# Single-residue swaps in a minibinder against a CARDB domain-containing protein

The starting design is a 91-residue minibinder that lays its strands alongside those of its target, a CARDB domain-containing protein from unclassified Halobacteriales. The target sequence may represent one domain of that protein. All structures and binding outcomes described here are computed, not measured.

Target sequence: MVREDEDSGAETVKVEGEAENVSGGELDYAEVEVKFYEGDTLAESFLDNINGWSAGETWAFEVQYSGIGEDAAAITDYEIRAGTSL

Starting design: MKRRRPRMPRFPPSFPPMASRKRAVLADGEEVEASAPFYVAAPGVEFTEEMVEAVAESVEVPDDVEVEVEPERDERGRLVLALRFRRKRRQ

Predicted starting complex, target first:
């Protein structure tokens, strides 16, 4: 693909969202992991995390696939999970 | 659907429930908006089929998106609830 603008024009793929801590207490650590798939094949996984997540606090997370252009275009599915430390 | 609030299913007190609203930008540049709670069970607590179904029913997705809810174990052996999102084929 030929790029003609200053932001490169290269395709990317990401999962972003907001999570609210509704547990009633502080979470010392939380993470969101995203597995990016090409059809049924796992391409790669990445995570975003937060430390000291207060009760009722909204956390904006963003997980971006490292591939761009044709590599990003091949991603068809994603699987997302949340986790904490124990 | 785009004006609906997420609903929180009720689970045993040992769950650290999280609620989220997600927006994904897929490879073709389209955004997918979905709303789903995230849950992580404490060690020794397992998700039941009833809990998995309750989470699956609480997920709100556009008509062109499919979601599957599966319990998985993470790298540390903790039981987590994974959500798999896929856009239906487009014409």
């Amino acid at each position: 693909m030929v790029r003609e603008d200053e932001d490169s024009g290269a395709e990317t793929v990401k999962v972003e969202g907001e999570a609210e801590n509704v547990s009633g207490g502080e979470l010392d650590y939380a993470e969101v992991e995203v597995k990016f798939y090409e059809g049924d094949t796992l391409a790669e996984s990445f995570l975003d995390n937060i430390n000291g997540w207060s009760a009722g606090e909204t956390w904006a997370f963003e997980v971006q696939y490292s591939g761009i252009g044709e590599d990003a275009a091949a991603i068809t599915d994603y699987e997302i999970r949340a986790g904490t430390s124990l | 659907m785009k004006r609906r609030r997420p609903r929180m299913p009720r689970f045993p007190p040992s769950f650290p429930p999280m609620a989220s609203r997600k927006r994904a930008v897929l490879a073709d540049g389209e955004e997918v908006e979905a709303s789903a709670p995230f849950y992580v069970a404490a060690p020794g607590v397992e998700f039941t089929e009833e809990m998995v179904e309750a989470v699956a029913e609480s997920v709100e997705v556009p008509d062109d998106v499919e979601v599957e809810v599966e319990p998985e174990r993470d790298e540390r052996g903790r039981l987590v609830l994974a959500l798999r999102f896929r856009r239906k084929r487009r014409q």

The binder's first strand forms backbone hydrogen bonds with target Lys14, Glu16, Glu18 and Glu20, while its fourth pairs with target Tyr78 and Ile80. Side chains from the first, second and fourth strands cover a nonpolar surface that includes target Trp53, Tyr78, Ile80 and Ala82. Charged binder residues meet target Lys35, Asp77 and Glu79. Each new design makes one swap in the baseline, the best design so far, and is compared with it.

## The paired strands

In the presence of p.Ala24Met, predicted binding to the target appears essentially unaffected. Binder Ala24, in the first strand, rests against target Val15 and Tyr78, whereas methionine touches only Tyr78. The longer side chain finds no new partner, and the starting design remains the baseline.

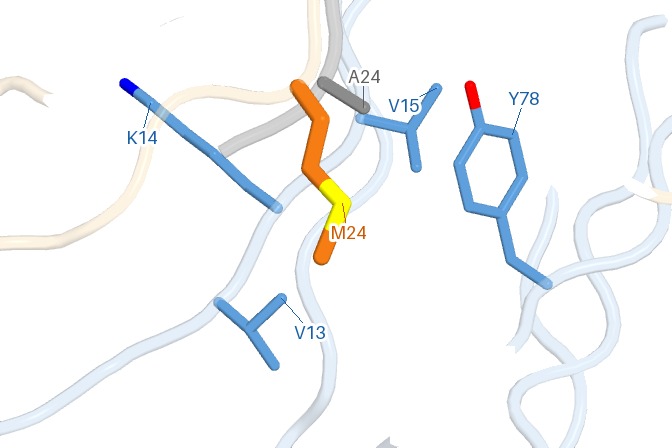
The p.Ala24Met site, with the old side chain in gray, the new one in orange, and target Val13, Lys14, Val15 and Tyr78 in blue. Dashes in these pictures mark polar contacts in a single prediction; some don't hold up in repeat predictions, and the text doesn't count them.

Carrying p.Arg84Pro, the binder is expected to attach less firmly, and the swap is dropped. Binder Arg84, in the fourth strand, lies against target Tyr37, Asp77 and Glu79, forms a salt bridge with Asp77 and hydrogen-bonds to the Gly39 backbone. The proline design cannot be placed reliably, so its contacts are unknown. Proline lacks arginine's charge and reach and tends to disrupt strands, any of which could account for the loss.

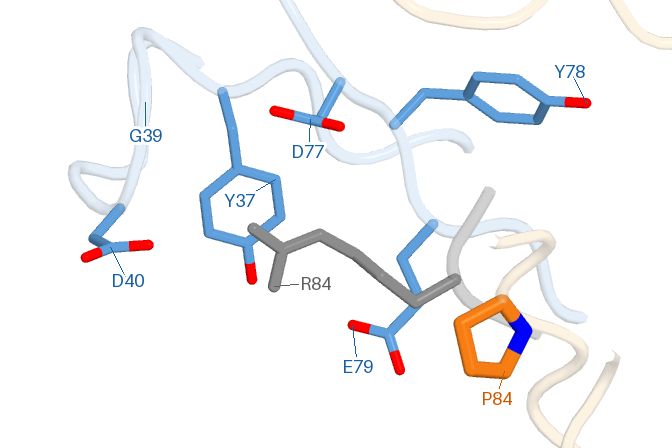
The p.Arg84Pro site beside target Tyr37, Gly39, Asp77 and Glu79.

The p.Pro16Ile design is predicted to associate with the target far more readily, and it becomes the baseline. Binder Pro16, early in the first strand, only grazes target Ser23 and Leu27, while isoleucine settles against Leu27. Elsewhere, binder Arg5 and Arg76 gain salt bridges with target Glu20 and Glu31, respectively, although Arg76 also nears the positive target Arg81 and binder Arg78 loses a hydrogen bond to the backbone of target Thr84. Isoleucine probably helps by combining nonpolar contact with a preference for strand geometry.

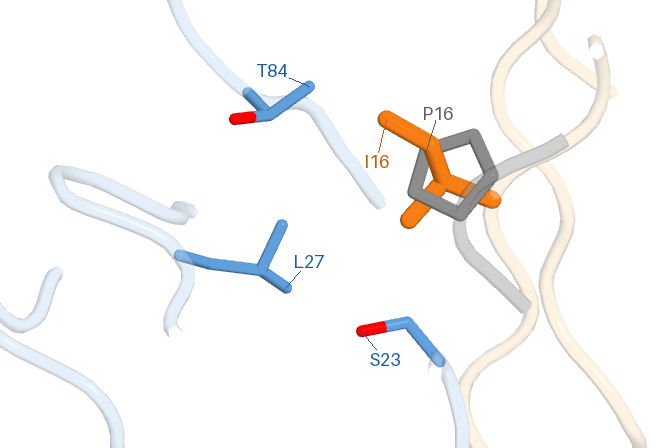
The p.Pro16Ile site with target Ser23, Leu27 and Thr84.

With p.Ala82Arg, the binder is predicted to hold the target less firmly, so alanine stays. Binder Ala82 sits against target Glu79 from the fourth strand. Arginine keeps that contact, and both it and binder Arg84 form salt bridges with Glu79. However, it also brings a positive charge close to target Lys35, and this repulsion or the added bulk may outweigh the new pairings.

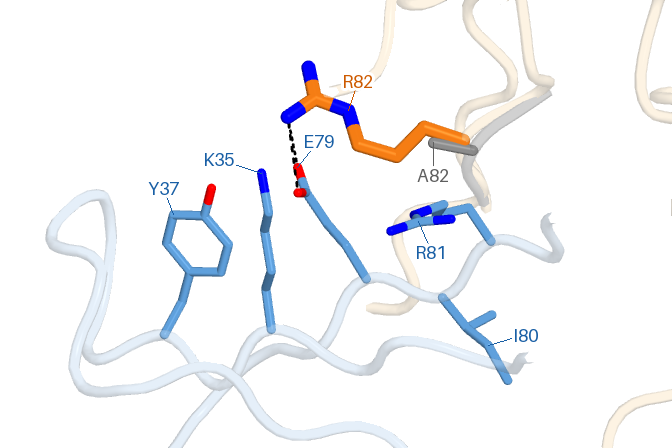
The p.Ala82Arg site near target Lys35, Tyr37, Glu79 and Arg81.

Consider p.Ala24Met again, now alongside binder Ile16. Relative to the baseline, computed affinity is neither clearly raised nor lowered. This time alanine touches only target Tyr78, and methionine reaches Val15 as well. The extra contact seems to count for little, and the swap is not kept.

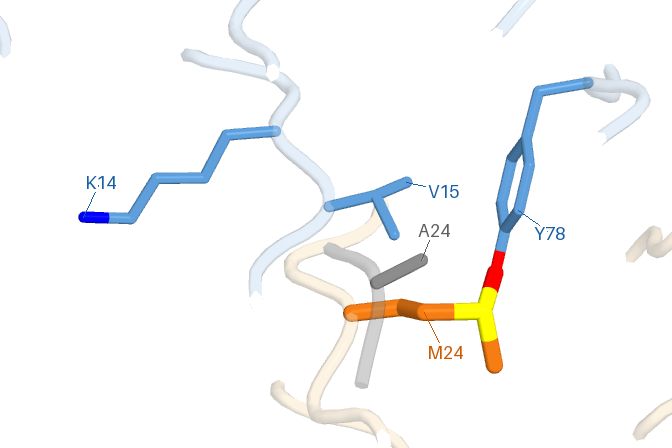
The p.Ala24Met site with target Lys14, Val15 and Tyr78.

In the presence of p.Ser20Ala, modelled binding appears much the same, and the baseline stands. Both serine and alanine contact target Ala19 from the first strand, and the neighboring binder Ala19 picks up a contact with target Val22. The serine hydroxyl therefore seems dispensable.

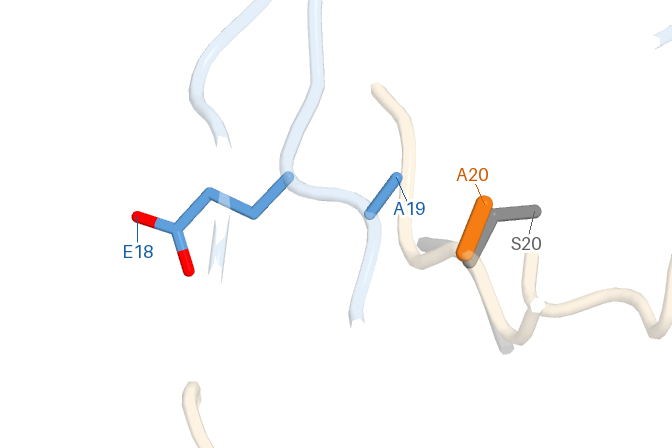
The p.Ser20Ala site opposite target Glu18 and Ala19.

## The nonpolar surface and nearby charges

Carrying p.Phe85Tyr, the binder is expected to attach more firmly, and this design becomes the baseline. Either residue, in the fourth strand, forms a backbone hydrogen bond with target Tyr78 and lays its ring against Tyr78 and Ile80. The added hydroxyl has no evident partner on the target, so the contacts do not explain the gain.

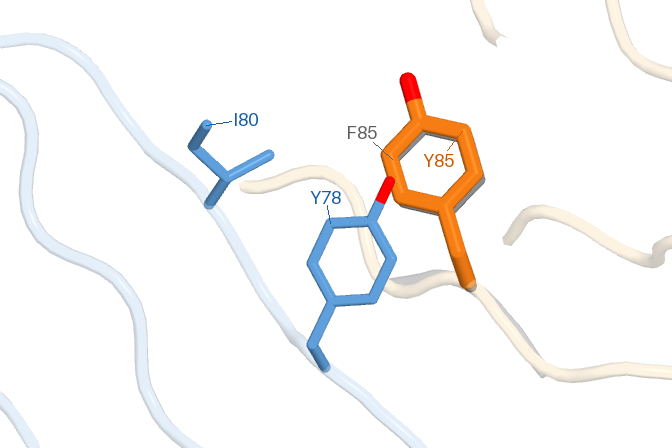
The p.Phe85Tyr site with target Tyr78 and Ile80.

The p.Met18Leu design is predicted to associate less readily than the baseline and is set aside. Binder Met18 reaches from the first strand to target Trp53 and Ala82. Leucine loses Trp53 and merely brushes Ala82 and nearby residues. Binder Ile16 also parts from target Leu27, binder Val40 from target Ala82, and binder Arg76 from target Glu31. In this setting, the shorter, branched side chain seems to fill the site poorly and unsettle other contacts.

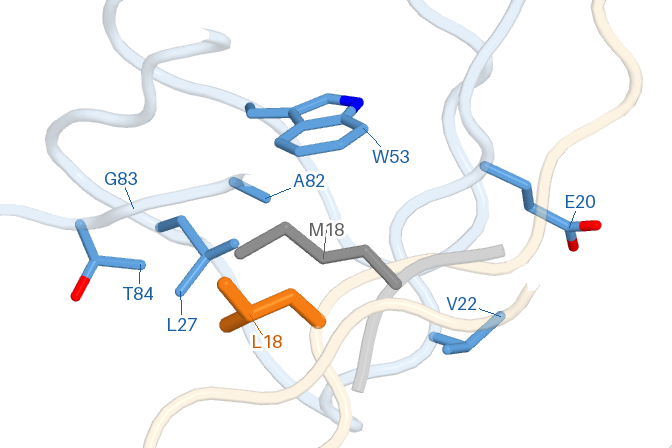
The p.Met18Leu site among target Val22, Leu27, Trp53 and Ala82.

With p.Glu72Lys, the binder is predicted to hold the target about as firmly. Binder Glu72, in the third strand, forms a salt bridge with target Lys35 but lies near the negative target Glu79. Lysine instead contacts and pairs with Glu79, while binder Glu75 comes close to the similarly charged target Glu33. Trading one salt bridge for another plausibly leaves little net change, and glutamate is retained.

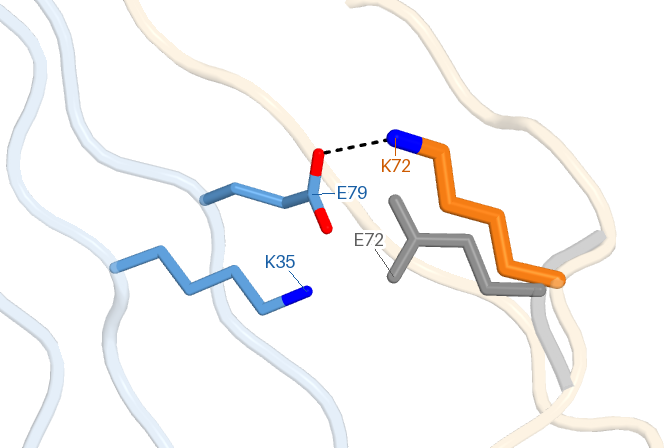
The p.Glu72Lys site with target Lys35 and Glu79.

Consider p.Phe38Leu. Relative to the baseline, computed affinity is sharply lowered, and the swap is discarded. Binder Phe38, in the second strand, spans target Ile80 and Ala82, but leucine reaches only Ala82. Binder Arg76 also loses its salt bridge with target Glu31 and moves away from target Arg81, while binder Arg78 approaches Arg81 and hydrogen-bonds to the backbone of target Thr84. The broad aromatic ring probably covers this nonpolar patch in a way that leucine cannot.

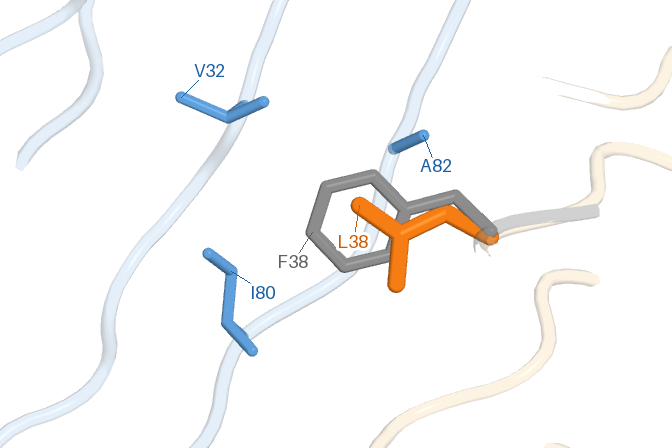
The p.Phe38Leu site with target Val32, Ile80 and Ala82.

In the presence of p.Lys22His, predicted binding appears enhanced, and the swap joins the baseline. Binder Lys22, in the first strand, lies against target Phe61 and Ile80. Histidine keeps both, adds target Val15 and Tyr78, and hydrogen-bonds to Tyr78. Binder Leu26 and Val32 also gain contact with that tyrosine, although some contacts lapse, including a salt bridge between binder Arg84 and target Asp40. A compact ring that can hydrogen-bond likely suits this largely nonpolar pocket better than a charged, flexible chain.

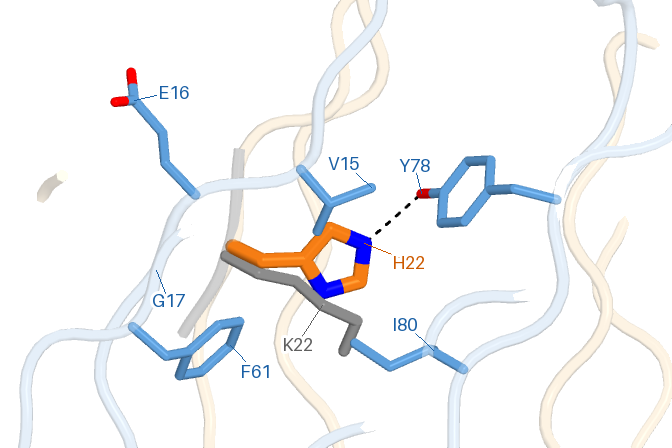
The p.Lys22His site among target Val15, Phe61, Tyr78 and Ile80.

## Along the fourth strand

Carrying p.Leu83His, the binder is expected to attach with roughly equal firmness, and leucine stays. Position 83 of the binder meets target Ile80 through a backbone hydrogen bond, which histidine preserves. That may explain the tolerance, despite a lost contact between binder Val25 and target Lys14.

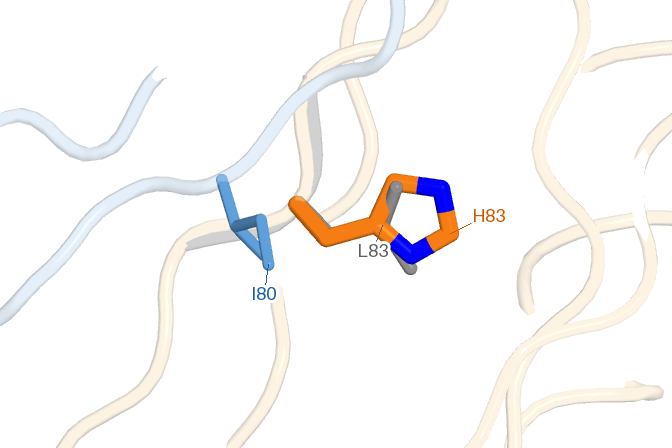
The p.Leu83His site beside target Ile80.

The p.Leu81Arg design is predicted to associate less readily than the baseline and is not carried forward. Binder Leu81 only skims target Ile80 and Arg81, and arginine has just a glancing contact with the latter, so direct contacts explain little. Binder Val40 gains contact with target Thr84, but binder Arg76 loses its salt bridge with target Glu31, and binder Arg78 its hydrogen bond to the backbone of target Ser85. The new charge may act indirectly, by disturbing the binder's own packing.

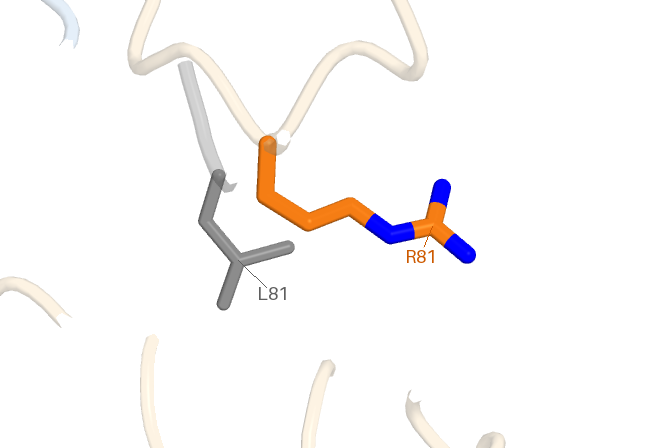
The p.Leu81Arg site, with no target residue near enough to be drawn.

With p.Tyr85Phe, the binder is predicted to hold the target about as firmly, and tyrosine remains. This reversal preserves the backbone bond to target Tyr78 and the ring contacts with Tyr78 and Ile80. Tyrosine's earlier advantage is not evident now that binder His22 is present, which suggests that the hydroxyl is not consistently useful.

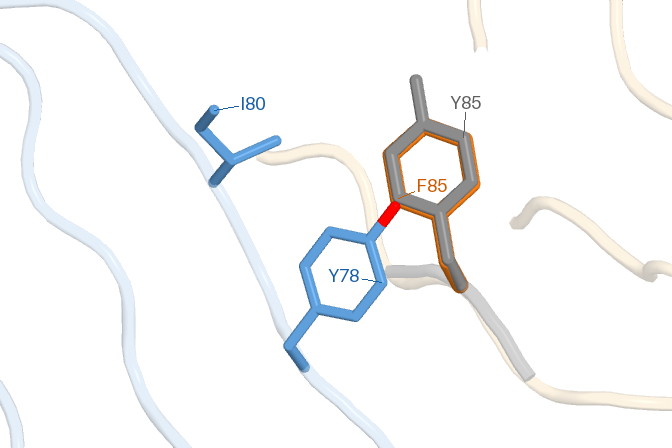
The p.Tyr85Phe site with target Tyr78 and Ile80.

## Along the first strand

Consider p.Met18Leu on the baseline that now includes binder His22. Computed affinity is neither appreciably raised nor lowered, and methionine is retained. Where methionine contacts target Trp53 and Ala82, leucine now contacts Asn21 and Trp53, and binder Phe38 gains a contact with target Arg81. Leucine fared worse when it lost Trp53, so reaching that ring may matter more than which side chain does so.

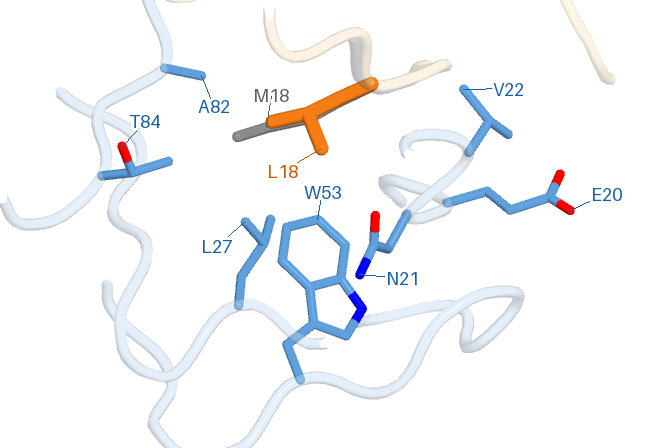
The p.Met18Leu site among target Asn21, Leu27, Trp53 and Ala82.

In the presence of p.Ser20Met, modelled binding appears largely unaffected, and the baseline is unchanged. Binder Ser20 touches target Ala19, and methionine extends to target Val32 and Phe61 as well. Gains elsewhere include a salt bridge between binder Glu72 and target Arg81. However, binder His22 loses contact with target Phe61, binder Val32 with target Tyr78, and binder Arg78 with the backbone of target Ser85, so gains and losses may cancel.

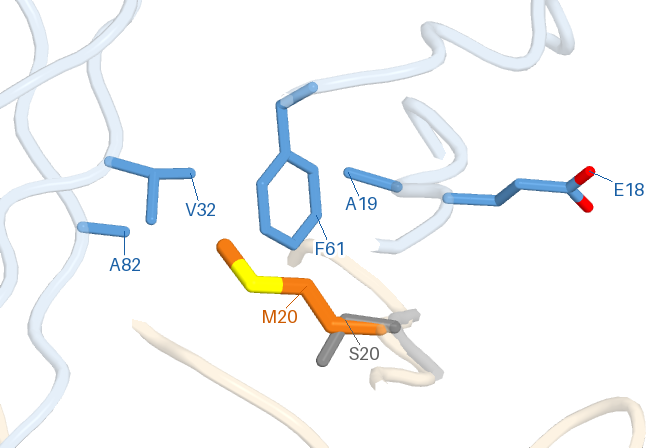
The p.Ser20Met site with target Ala19, Val32 and Phe61.

## The whole interface

The best design overall is p.Pro16Ile + p.Lys22His + p.Phe85Tyr. It is predicted to bind far better than the starting design, and its interface is modelled with confidence.

Final design: MKRRRPRMPRFPPSFIPMASRHRAVLADGEEVEASAPFYVAAPGVEFTEEMVEAVAESVEVPDDVEVEVEPERDERGRLVLALRYRRKRRQ

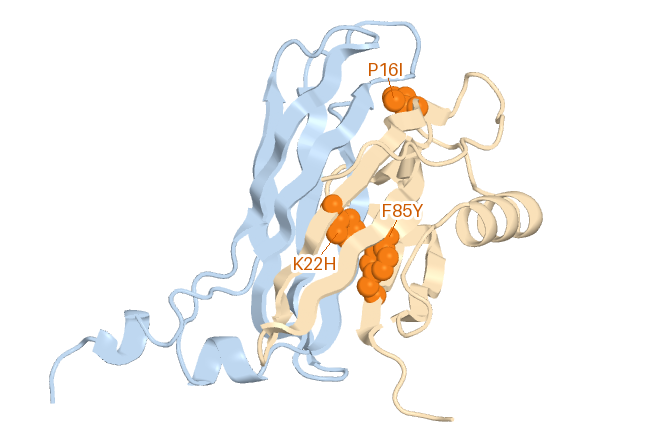
The final complex, with the target in pale blue, the binder in pale orange and the side chains that differ from the start as orange spheres.

The predictions favor a binder that pairs its first and fourth strands with the target's and covers the nonpolar surface between them. They prefer isoleucine to proline at binder position 16, against target Leu27, and histidine to lysine at position 22, among target Val15, Phe61, Tyr78 and Ile80. Binder position 18 does best with a nonpolar side chain that reaches target Trp53, and position 38 with phenylalanine across target Ile80 and Ala82. An aromatic ring at binder position 85 covers target Tyr78 and Ile80, with tyrosine matching or exceeding phenylalanine.

Around the target's charged residues, the predictions favor keeping binder Arg84 against target Asp77 and a small residue at binder position 82. The salt bridge between binder Arg76 and target Glu31 also looks worth preserving, since it disappears in several poorer designs, although no swap tests it directly. The swaps tried at binder positions 20, 24, 72 and 83 make little predicted difference. The choices to avoid in the binder are proline at 16 or 84, arginine at 81 or 82, and especially leucine in place of the ring at 38.